# Mutating a nanobody against an AcrR family regulator

Target, an AcrR family transcriptional regulator from Nonomuraea (possibly a single domain): MKNRKEEIAAVAAELFARTGFRGTGMTEIAQRVGITEPGLLYHFRNKEGLLRAVIEWRDGRSLDFTREAAALGGLGTIREMPAFARRNREERGLTKLFAVLVAENLEPGAPAHEYFRERYRAMRALVTGALRTGQERGEIRADLDPEGKAAEIIATLDGLATQWLLDPEQVDLVERIEAYAQSLEHDLPR

Starting nanobody: QVQLQESGGGLVQPGGSLRLSCAASGFIASYYRMGWFRQAPGKEREFVAASFAVLDRTNYADSVKGRFTISTDNAKNTVYLQMNSLNSGDTAVYYCAARKSLFSDVSDPDSYGYWGQGTQVTVSS

Predicted structure:
């Protein structure tokens, strides 16, 4: 049976992806769902509570894939980057939602600032761990700075996703990430 | 499928120590926010401790700070709760929990989607 909260979160996610958290009103969300604003507030106390639900709804699917890829370790994790890109391409709305919400929450005190700060810390730690595993296995050179490289990898994925969202005709997300992963497979070993 | 199995509960005298274990399967525990909660008869489930091992984060309820330590053994995919200086207020069923969410409000039991079956800890003289 569908969760009513989950249905509302999905509608809110679409609106947030289009006009941002700050640019989307609770009345508009309630109207799109087909309920009253008091009915919406019954489920999500306030707009920030709805933002949290949207984030958790999106992340409930994507974080498992990322954790599984990181668990492979070494070059195995790098080889999973094209699969990550294909998932992002298939879920353009969710990919756009993430980019919009990150940009809106750069300032300390924004509703999801702490969440995105911790999320990036976690992602860097997962990739760092995967790179260190590759160093321990002799797959990746010992003099690599894994923390710095992890930040660069994540930045490249984010940057390519943003360029693809803006210009899918000129930037093929999957092709660019495939090429980048191949480059890493040649550059990371000793 | 995510599964959590607690063990290590039992009867202990006041001032004693006990180590609870939470064996995780179907996921890598250090990549998730993991929590310990407890529930005494007639009371609501209350937060005890949480960890996010990949970032070396730990959190403790005020009532257990300095007495309890949460830790993770990555090789065994097991989360531990070392409980020292136990008193009668620590008597409860202890539950291990996991959540996918990365939000920092680790003390809210409603934010945890996966729960073990619990292990009884009884502190009595």
């Amino acid at each position: 049976m569908k969760n009513r909260k989950e249905e509302i979160a999905a509608v809110a996610a679409e609106l947030f992806a289009r006009t941002g958290f700050r640019g989307t009103g609770m009345t508009e969300i309630a109207q799109r769902v087909g309920i009253t604003e008091p009915g919406l507030l019954y489920h999500f106390r306030n707009k920030e509570g709805l933002l949290r639900a949207v984030i958790e709804w999106r992340d409930g699917r994507s974080l498992d894939f990322t954790r599984e890829a990181a668990a492979l370790g070494g070059l195995g994790t790098i080889r999973e980057m094209p699969a990550f890109a294909r998932r992002n391409r298939e879920e353009r709305g969710l990919t756009k939602l993430f980019a919009v919400l990150v940009a809106e929450n750069l300032e300390p005190g924004a509703p999801a600032h702490e969440y995105f700060r911790e999320r990036y810390r976690a992602m860097r730690a997962l990739v760092t761990g995967a790179l260190r595993t590759g160093q321990e296995r002799g797959e990746i050179r010992a003099d690599l700075d894994p923390e710095g490289k992890a930040a660069e990898i994540i930045a490249t994925l984010d940057g390519l996703a943003t360029q693809w969202l803006l210009d899918p005709e000129q930037v093929d997300l999957v092709e660019r990430i495939e090429a980048y992963a191949q480059s890493l497979e040649h550059d990371l070993p000793r | 499928q995510v599964q959590l199995q607690e063990s290590g509960g039992g009867l202990v005298q006041p001032g004693g120590s006990l180590r609870l274990s939470c064996a995780a399967s179907g996921f890598i525990a250090s990549y998730y926010r993991m929590g310990w909660f407890r529930q005494a008869p007639g009371k609501e489930r209350e937060f005890v401790a949480a960890s996010f091992a990949v970032l070396d984060r730990t959190n403790y309820a005020d009532s257990v700070k300095g007495r309890f330590t949460i830790s993770t053994d990555n090789a065994k995919n097991t989360v531990y709760l070392q409980m020292n200086s136990l008193n009668s207020g620590d008597t409860a069923v202890y539950y291990c929990a996991a959540r996918k969410s990365l939000f920092s409000d680790v003390s809210d039991p409603d934010s945890y989607g996966y729960w073990g079956q619990g292990t009884q800890v009884t502190v009595s003289s």

The site is helical and spans two stretches of the target, R52 to A71 and Y115 to L126. It mixes charged side chains with nonpolar ones, and all three of the nanobody's CDR loops reach it. Numbering is sequential along each chain and follows no antibody scheme.

All structures and outcomes here come from computational prediction of the interface, not from measurement. Each trial mutates the incumbent, the best design so far, and is compared with it.

## 1. F52->L

F52->L in CDR2 is predicted to bind far worse. The binder's F52 rests against target A122, whereas leucine finds no lasting contact. Binder Y31 also loses target A71, and binder L102 loses target R119. The ring may help seat neighbouring loops as well as covering the alanine.

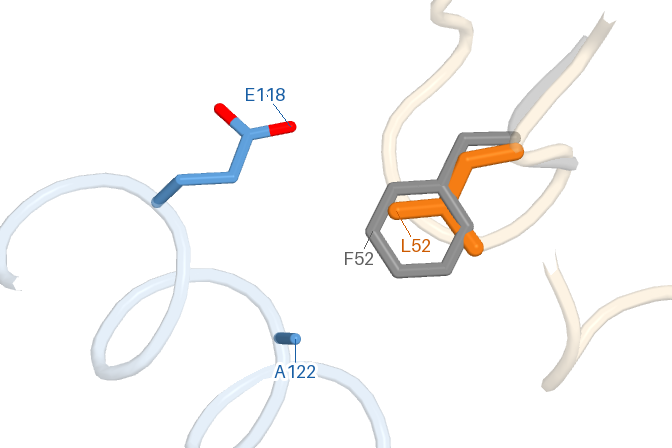
F52->L near target E118 and A122, with the old side chain in gray, the new one in orange and target residues in blue. In every panel, a dashed line is a polar contact in that particular model; the text goes by what most predictions agree on, which may be fewer bonds.

## 2. Y31->E

Y31->E in CDR1 underperforms badly in silico. The tyrosine lies across target R67, A70, A71 and L126, and its backbone hydrogen-bonds to R67. With glutamate, the binder cannot be placed reliably. Although an acid could pair with R67, it probably suits the otherwise nonpolar patch poorly.

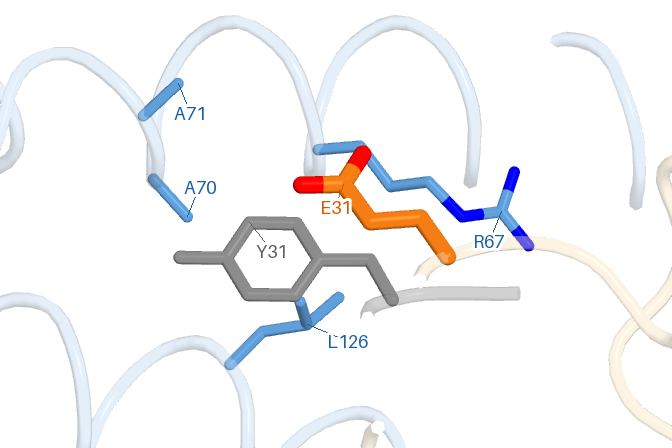
Y31->E with target R67, A70, A71 and L126.

## 3. F103->K

F103->K in CDR3 gives a far poorer predicted binder. The phenylalanine nestles among target R52, I55, E56 and Y115, while the lysine variant yields no trustworthy complex. Despite the acidic E56, a positive charge may be costly beside I55 and R52.

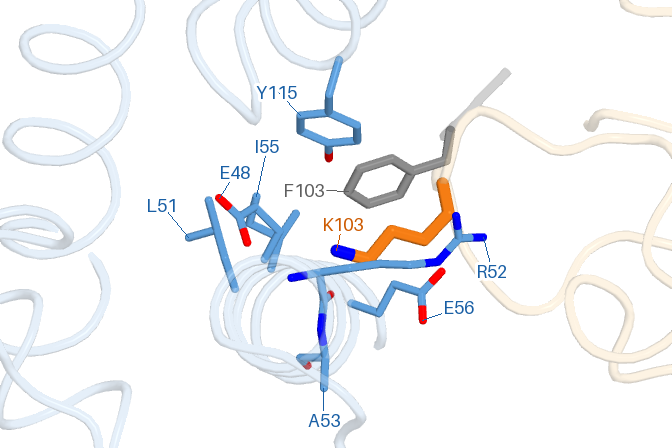
F103->K, laid onto the earlier design's pose, with target R52, I55, E56 and Y115.

## 4. F103->L

F103->L outperforms the incumbent in silico and replaces it. Leucine keeps the ring's contacts with target R52, I55, E56 and Y115. Target D59 now touches and hydrogen-bonds with binder S101, and also bonds to the backbone of binder L102. A smaller side chain that remains nonpolar may let CDR3 settle closer to the helix.

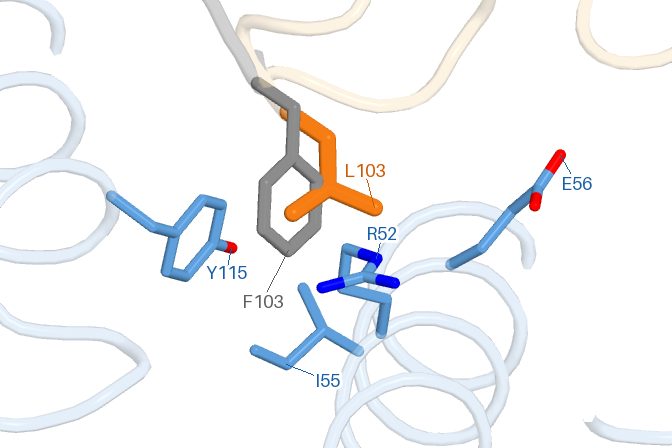
F103->L with target R52, I55, E56 and Y115.

## 5. K100->Y

K100->Y in CDR3 is predicted to be very harmful. The lysine touches target G60 and D64 and forms a salt bridge with D64. Tyrosine retains only the backbone hydrogen bond to target R67. Binder L102 picks up target Y115, but binder S101 loses its hold on target D59. Removing the charge pair plausibly loosens this stretch of the loop.

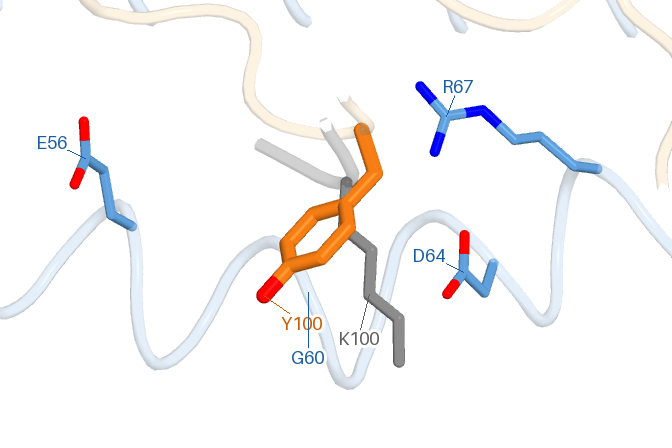
K100->Y with target G60, D64 and R67.

## 6. L102->W

L102->W in CDR3 is a better predicted binder and becomes the incumbent, carrying L103 with it. Tryptophan keeps leucine's backbone bond to target D59 and its contacts with L63 and R119, then extends to A122, M123 and L126. The large indole seems to fill nonpolar space between the helices. Binder R99 also gains a salt bridge with target E56, while binder K100 packs less closely against target D64.

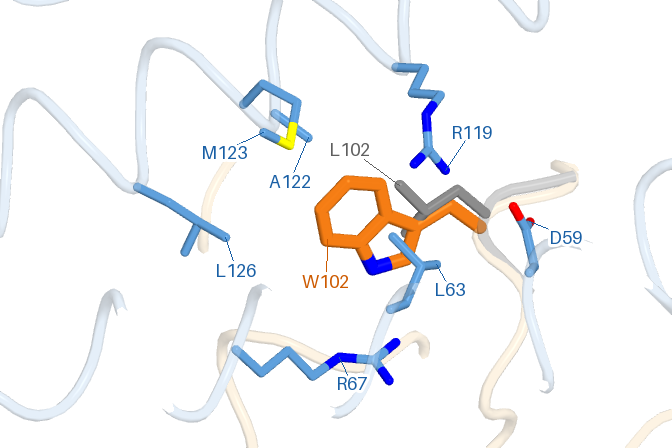
L102->W with target D59, L63, R119, A122, M123 and L126.

## 7. S111->G

S111->G in CDR3 is predicted to be harmless but no help, so the incumbent stays. Serine and glycine both only graze target E56, which suggests that this side chain contributes little to the interface.

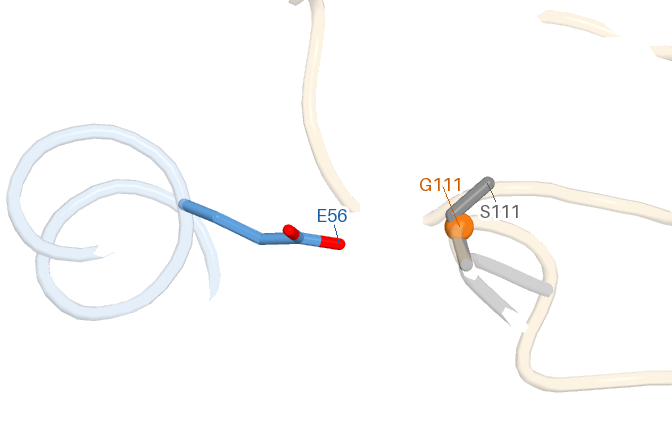
S111->G with target E56.

## 8. R57->K

R57->K in CDR2 performs about as well as the incumbent in silico and is not kept. Either residue forms a salt bridge with target E118 while sitting near the like charge of target R121. Lysine adds some packing against E118, and binder R33 pairs with that glutamate too, without evident benefit. The two bases appear interchangeable here.

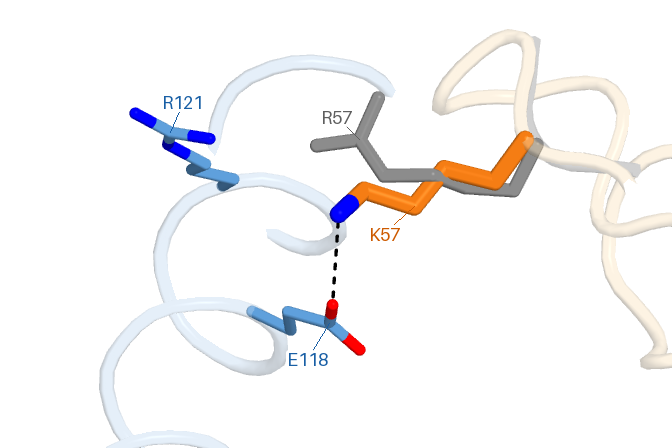
R57->K with target E118 and R121.

## 9. W102->F

W102->F is predicted to bind worse. Phenylalanine preserves the backbone bond to target D59 and the contacts with L63, R119 and A122, but gives up M123 and L126. It newly touches target R67, and binder K100 regains its packing against target D64. These gains apparently do not make up for the smaller ring's shorter reach.

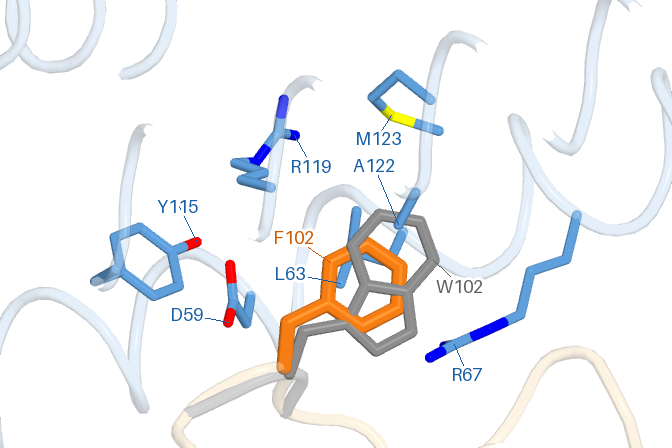
W102->F with target L63, R67, R119, A122 and M123.

## 10. Y31->L

Y31->L is a poorer predicted binder. Leucine holds target R67 through both packing and the backbone bond, but loses A70, A71 and L126. Binder I28 leaves target A71, and binder V54 shifts from target A125 to A122 and L126. Together with the glutamate result, this suggests that the patch needs the breadth of a ring.

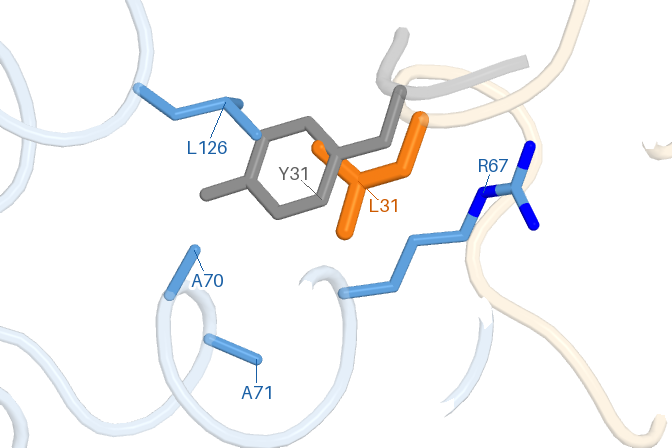
Y31->L with target R67, A70, A71 and L126.

## 11. F52->V

With F52->V, the design underperforms severely in silico. The ring that meets target A122 is gone, and the binder's placement becomes uncertain. Valine, like leucine, is nonpolar, so the size or flat shape of phenylalanine is probably what matters.

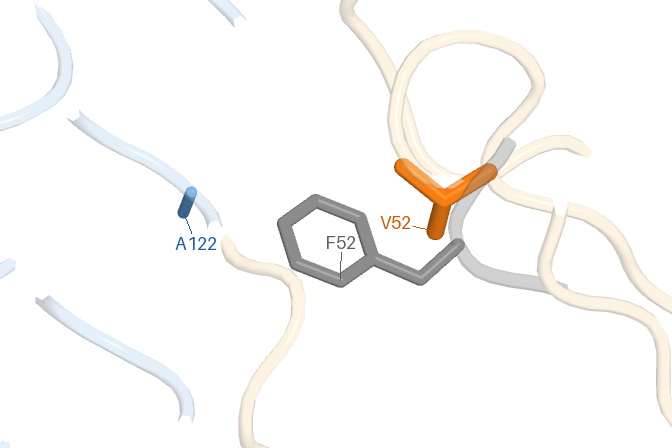
F52->V with target A122.

## 12. R99->S

R99->S in CDR3 is predicted to bind much worse. The arginine forms a salt bridge with target E56, while serine makes no consistent contact. Binder K100 also loses its salt bridge to target D64 and backbone bond to target R67, and binder S101 loses its hydrogen bond to target D59. The arginine may steady this whole polar network.

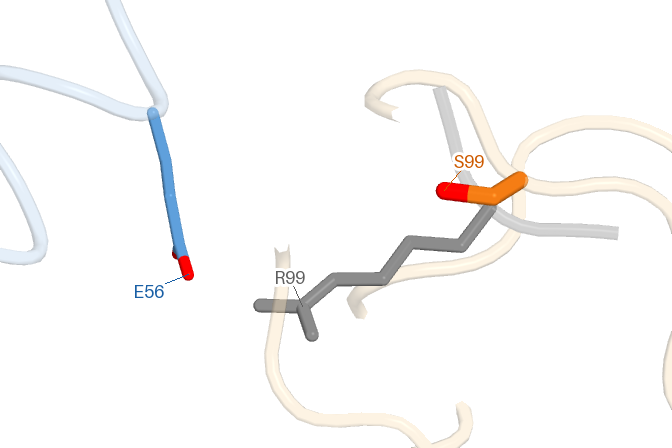
R99->S with target E56.

## 13. L55->S

L55->S in CDR2 is predicted to be strongly harmful. The binder's leucine leans against target R121 and A122, and the serine variant has no dependable binding arrangement. A short polar side chain presumably cannot cover the alanine and the arginine's hydrocarbon stem.

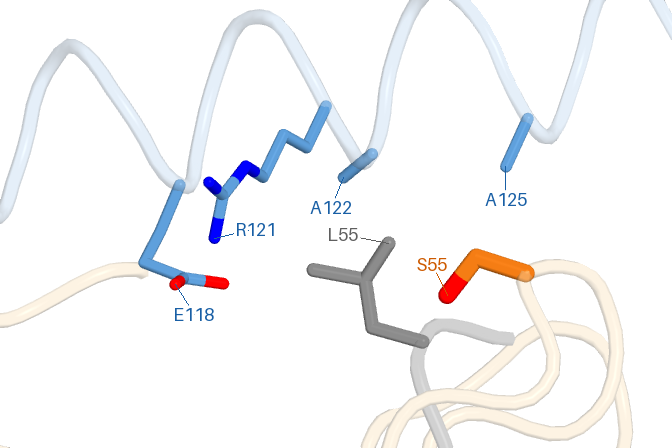
L55->S with target R121 and A122.

## 14. Y32->V

Y32->V in CDR1 makes a much poorer predicted binder. In the incumbent, the tyrosine lies against target R67, and with valine the complex cannot be modelled with confidence. Aromatic rings pair well with arginine, but that contact alone hardly explains so large an effect. The ring may also support the loop's shape.

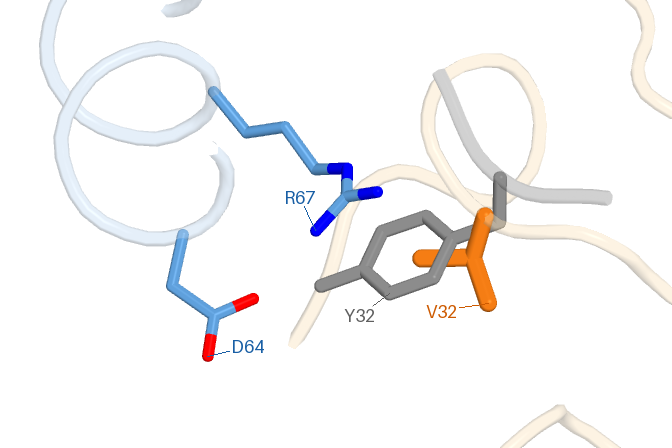
Y32->V with target D64 and R67.

## 15. W102->M

W102->M underperforms in silico. Methionine keeps the backbone bond to target D59 and reaches L63, R119, A122 and M123, but misses L126. Binder K100 again recovers its packing against target D64. A slender, flexible chain probably fills this space less completely than the indole.

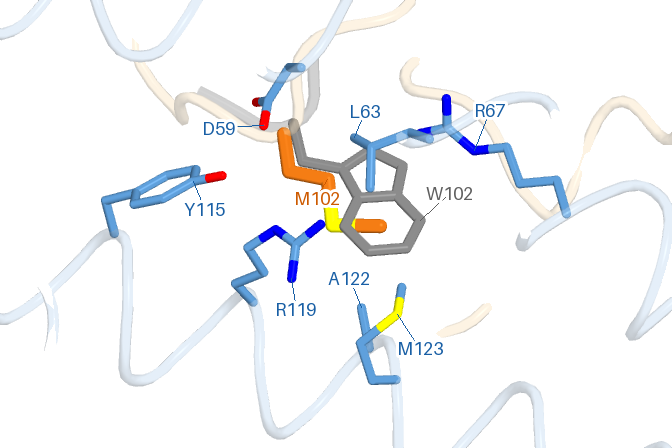
W102->M with target L63, R119, A122 and M123.

## 16. W102->D

W102->D is predicted to bind far worse. Tryptophan's contacts across target L63, R119, A122, M123 and L126 give way to a complex with no reliable geometry. Aspartate would put a short, charged group in a largely nonpolar space near target D59, a likely mismatch even with R119 nearby.

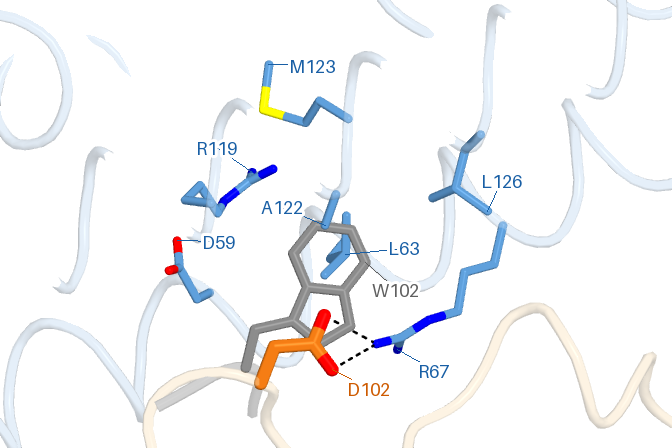
W102->D with target D59, L63, R119, M123 and L126.

## The final design

The best design is the one from trial 6, combining L102->W + F103->L. It is predicted to bind far better than the starting nanobody, and its interface is modelled with confidence.

Final nanobody: QVQLQESGGGLVQPGGSLRLSCAASGFIASYYRMGWFRQAPGKEREFVAASFAVLDRTNYADSVKGRFTISTDNAKNTVYLQMNSLNSGDTAVYYCAARKSWLSDVSDPDSYGYWGQGTQVTVSS

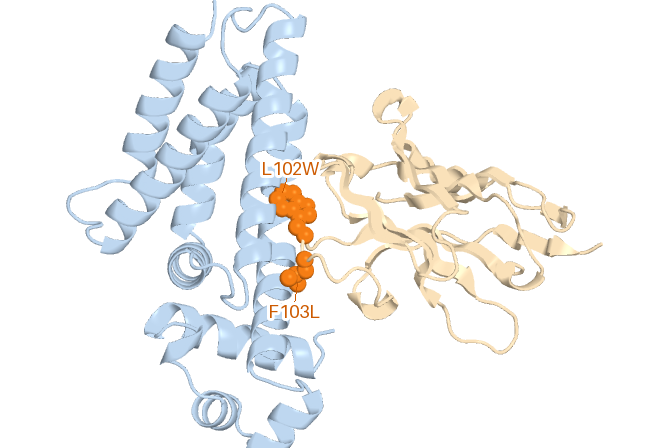
The final complex, with the target in pale blue, the binder in pale orange and the side chains that differ from the start as orange spheres.

## What this target wants from a binder

The predictions favor a CDR3 with two differently sized nonpolar anchors. Binder position 102 does best with tryptophan, the only residue tried there that spans from target L63 to both M123 and L126. Binder position 103 prefers leucine to phenylalanine beside target I55 and Y115.

Next to these anchors, the models favor polar partners for the target's acidic helix. Binder R99 pairs with target E56, binder K100 with target D64, and binder S101 hydrogen-bonds to target D59.

In the other loops, the predictions favor keeping the binder's aromatic rings: Y31 over target R67, A70, A71 and L126, Y32 against target R67, and F52 against target A122. Binder L55 supplies nonpolar cover for target R121 and A122. There is some freedom at binder position 57, where arginine or lysine can meet target E118, and at 111, which accepts serine or glycine.

The changes to avoid, on these predictions, are an acid at binder position 31 or 102, lysine at 103, loss of the positive charge at 99 or 100, and smaller side chains at 31, 32, 52, 55 or 102.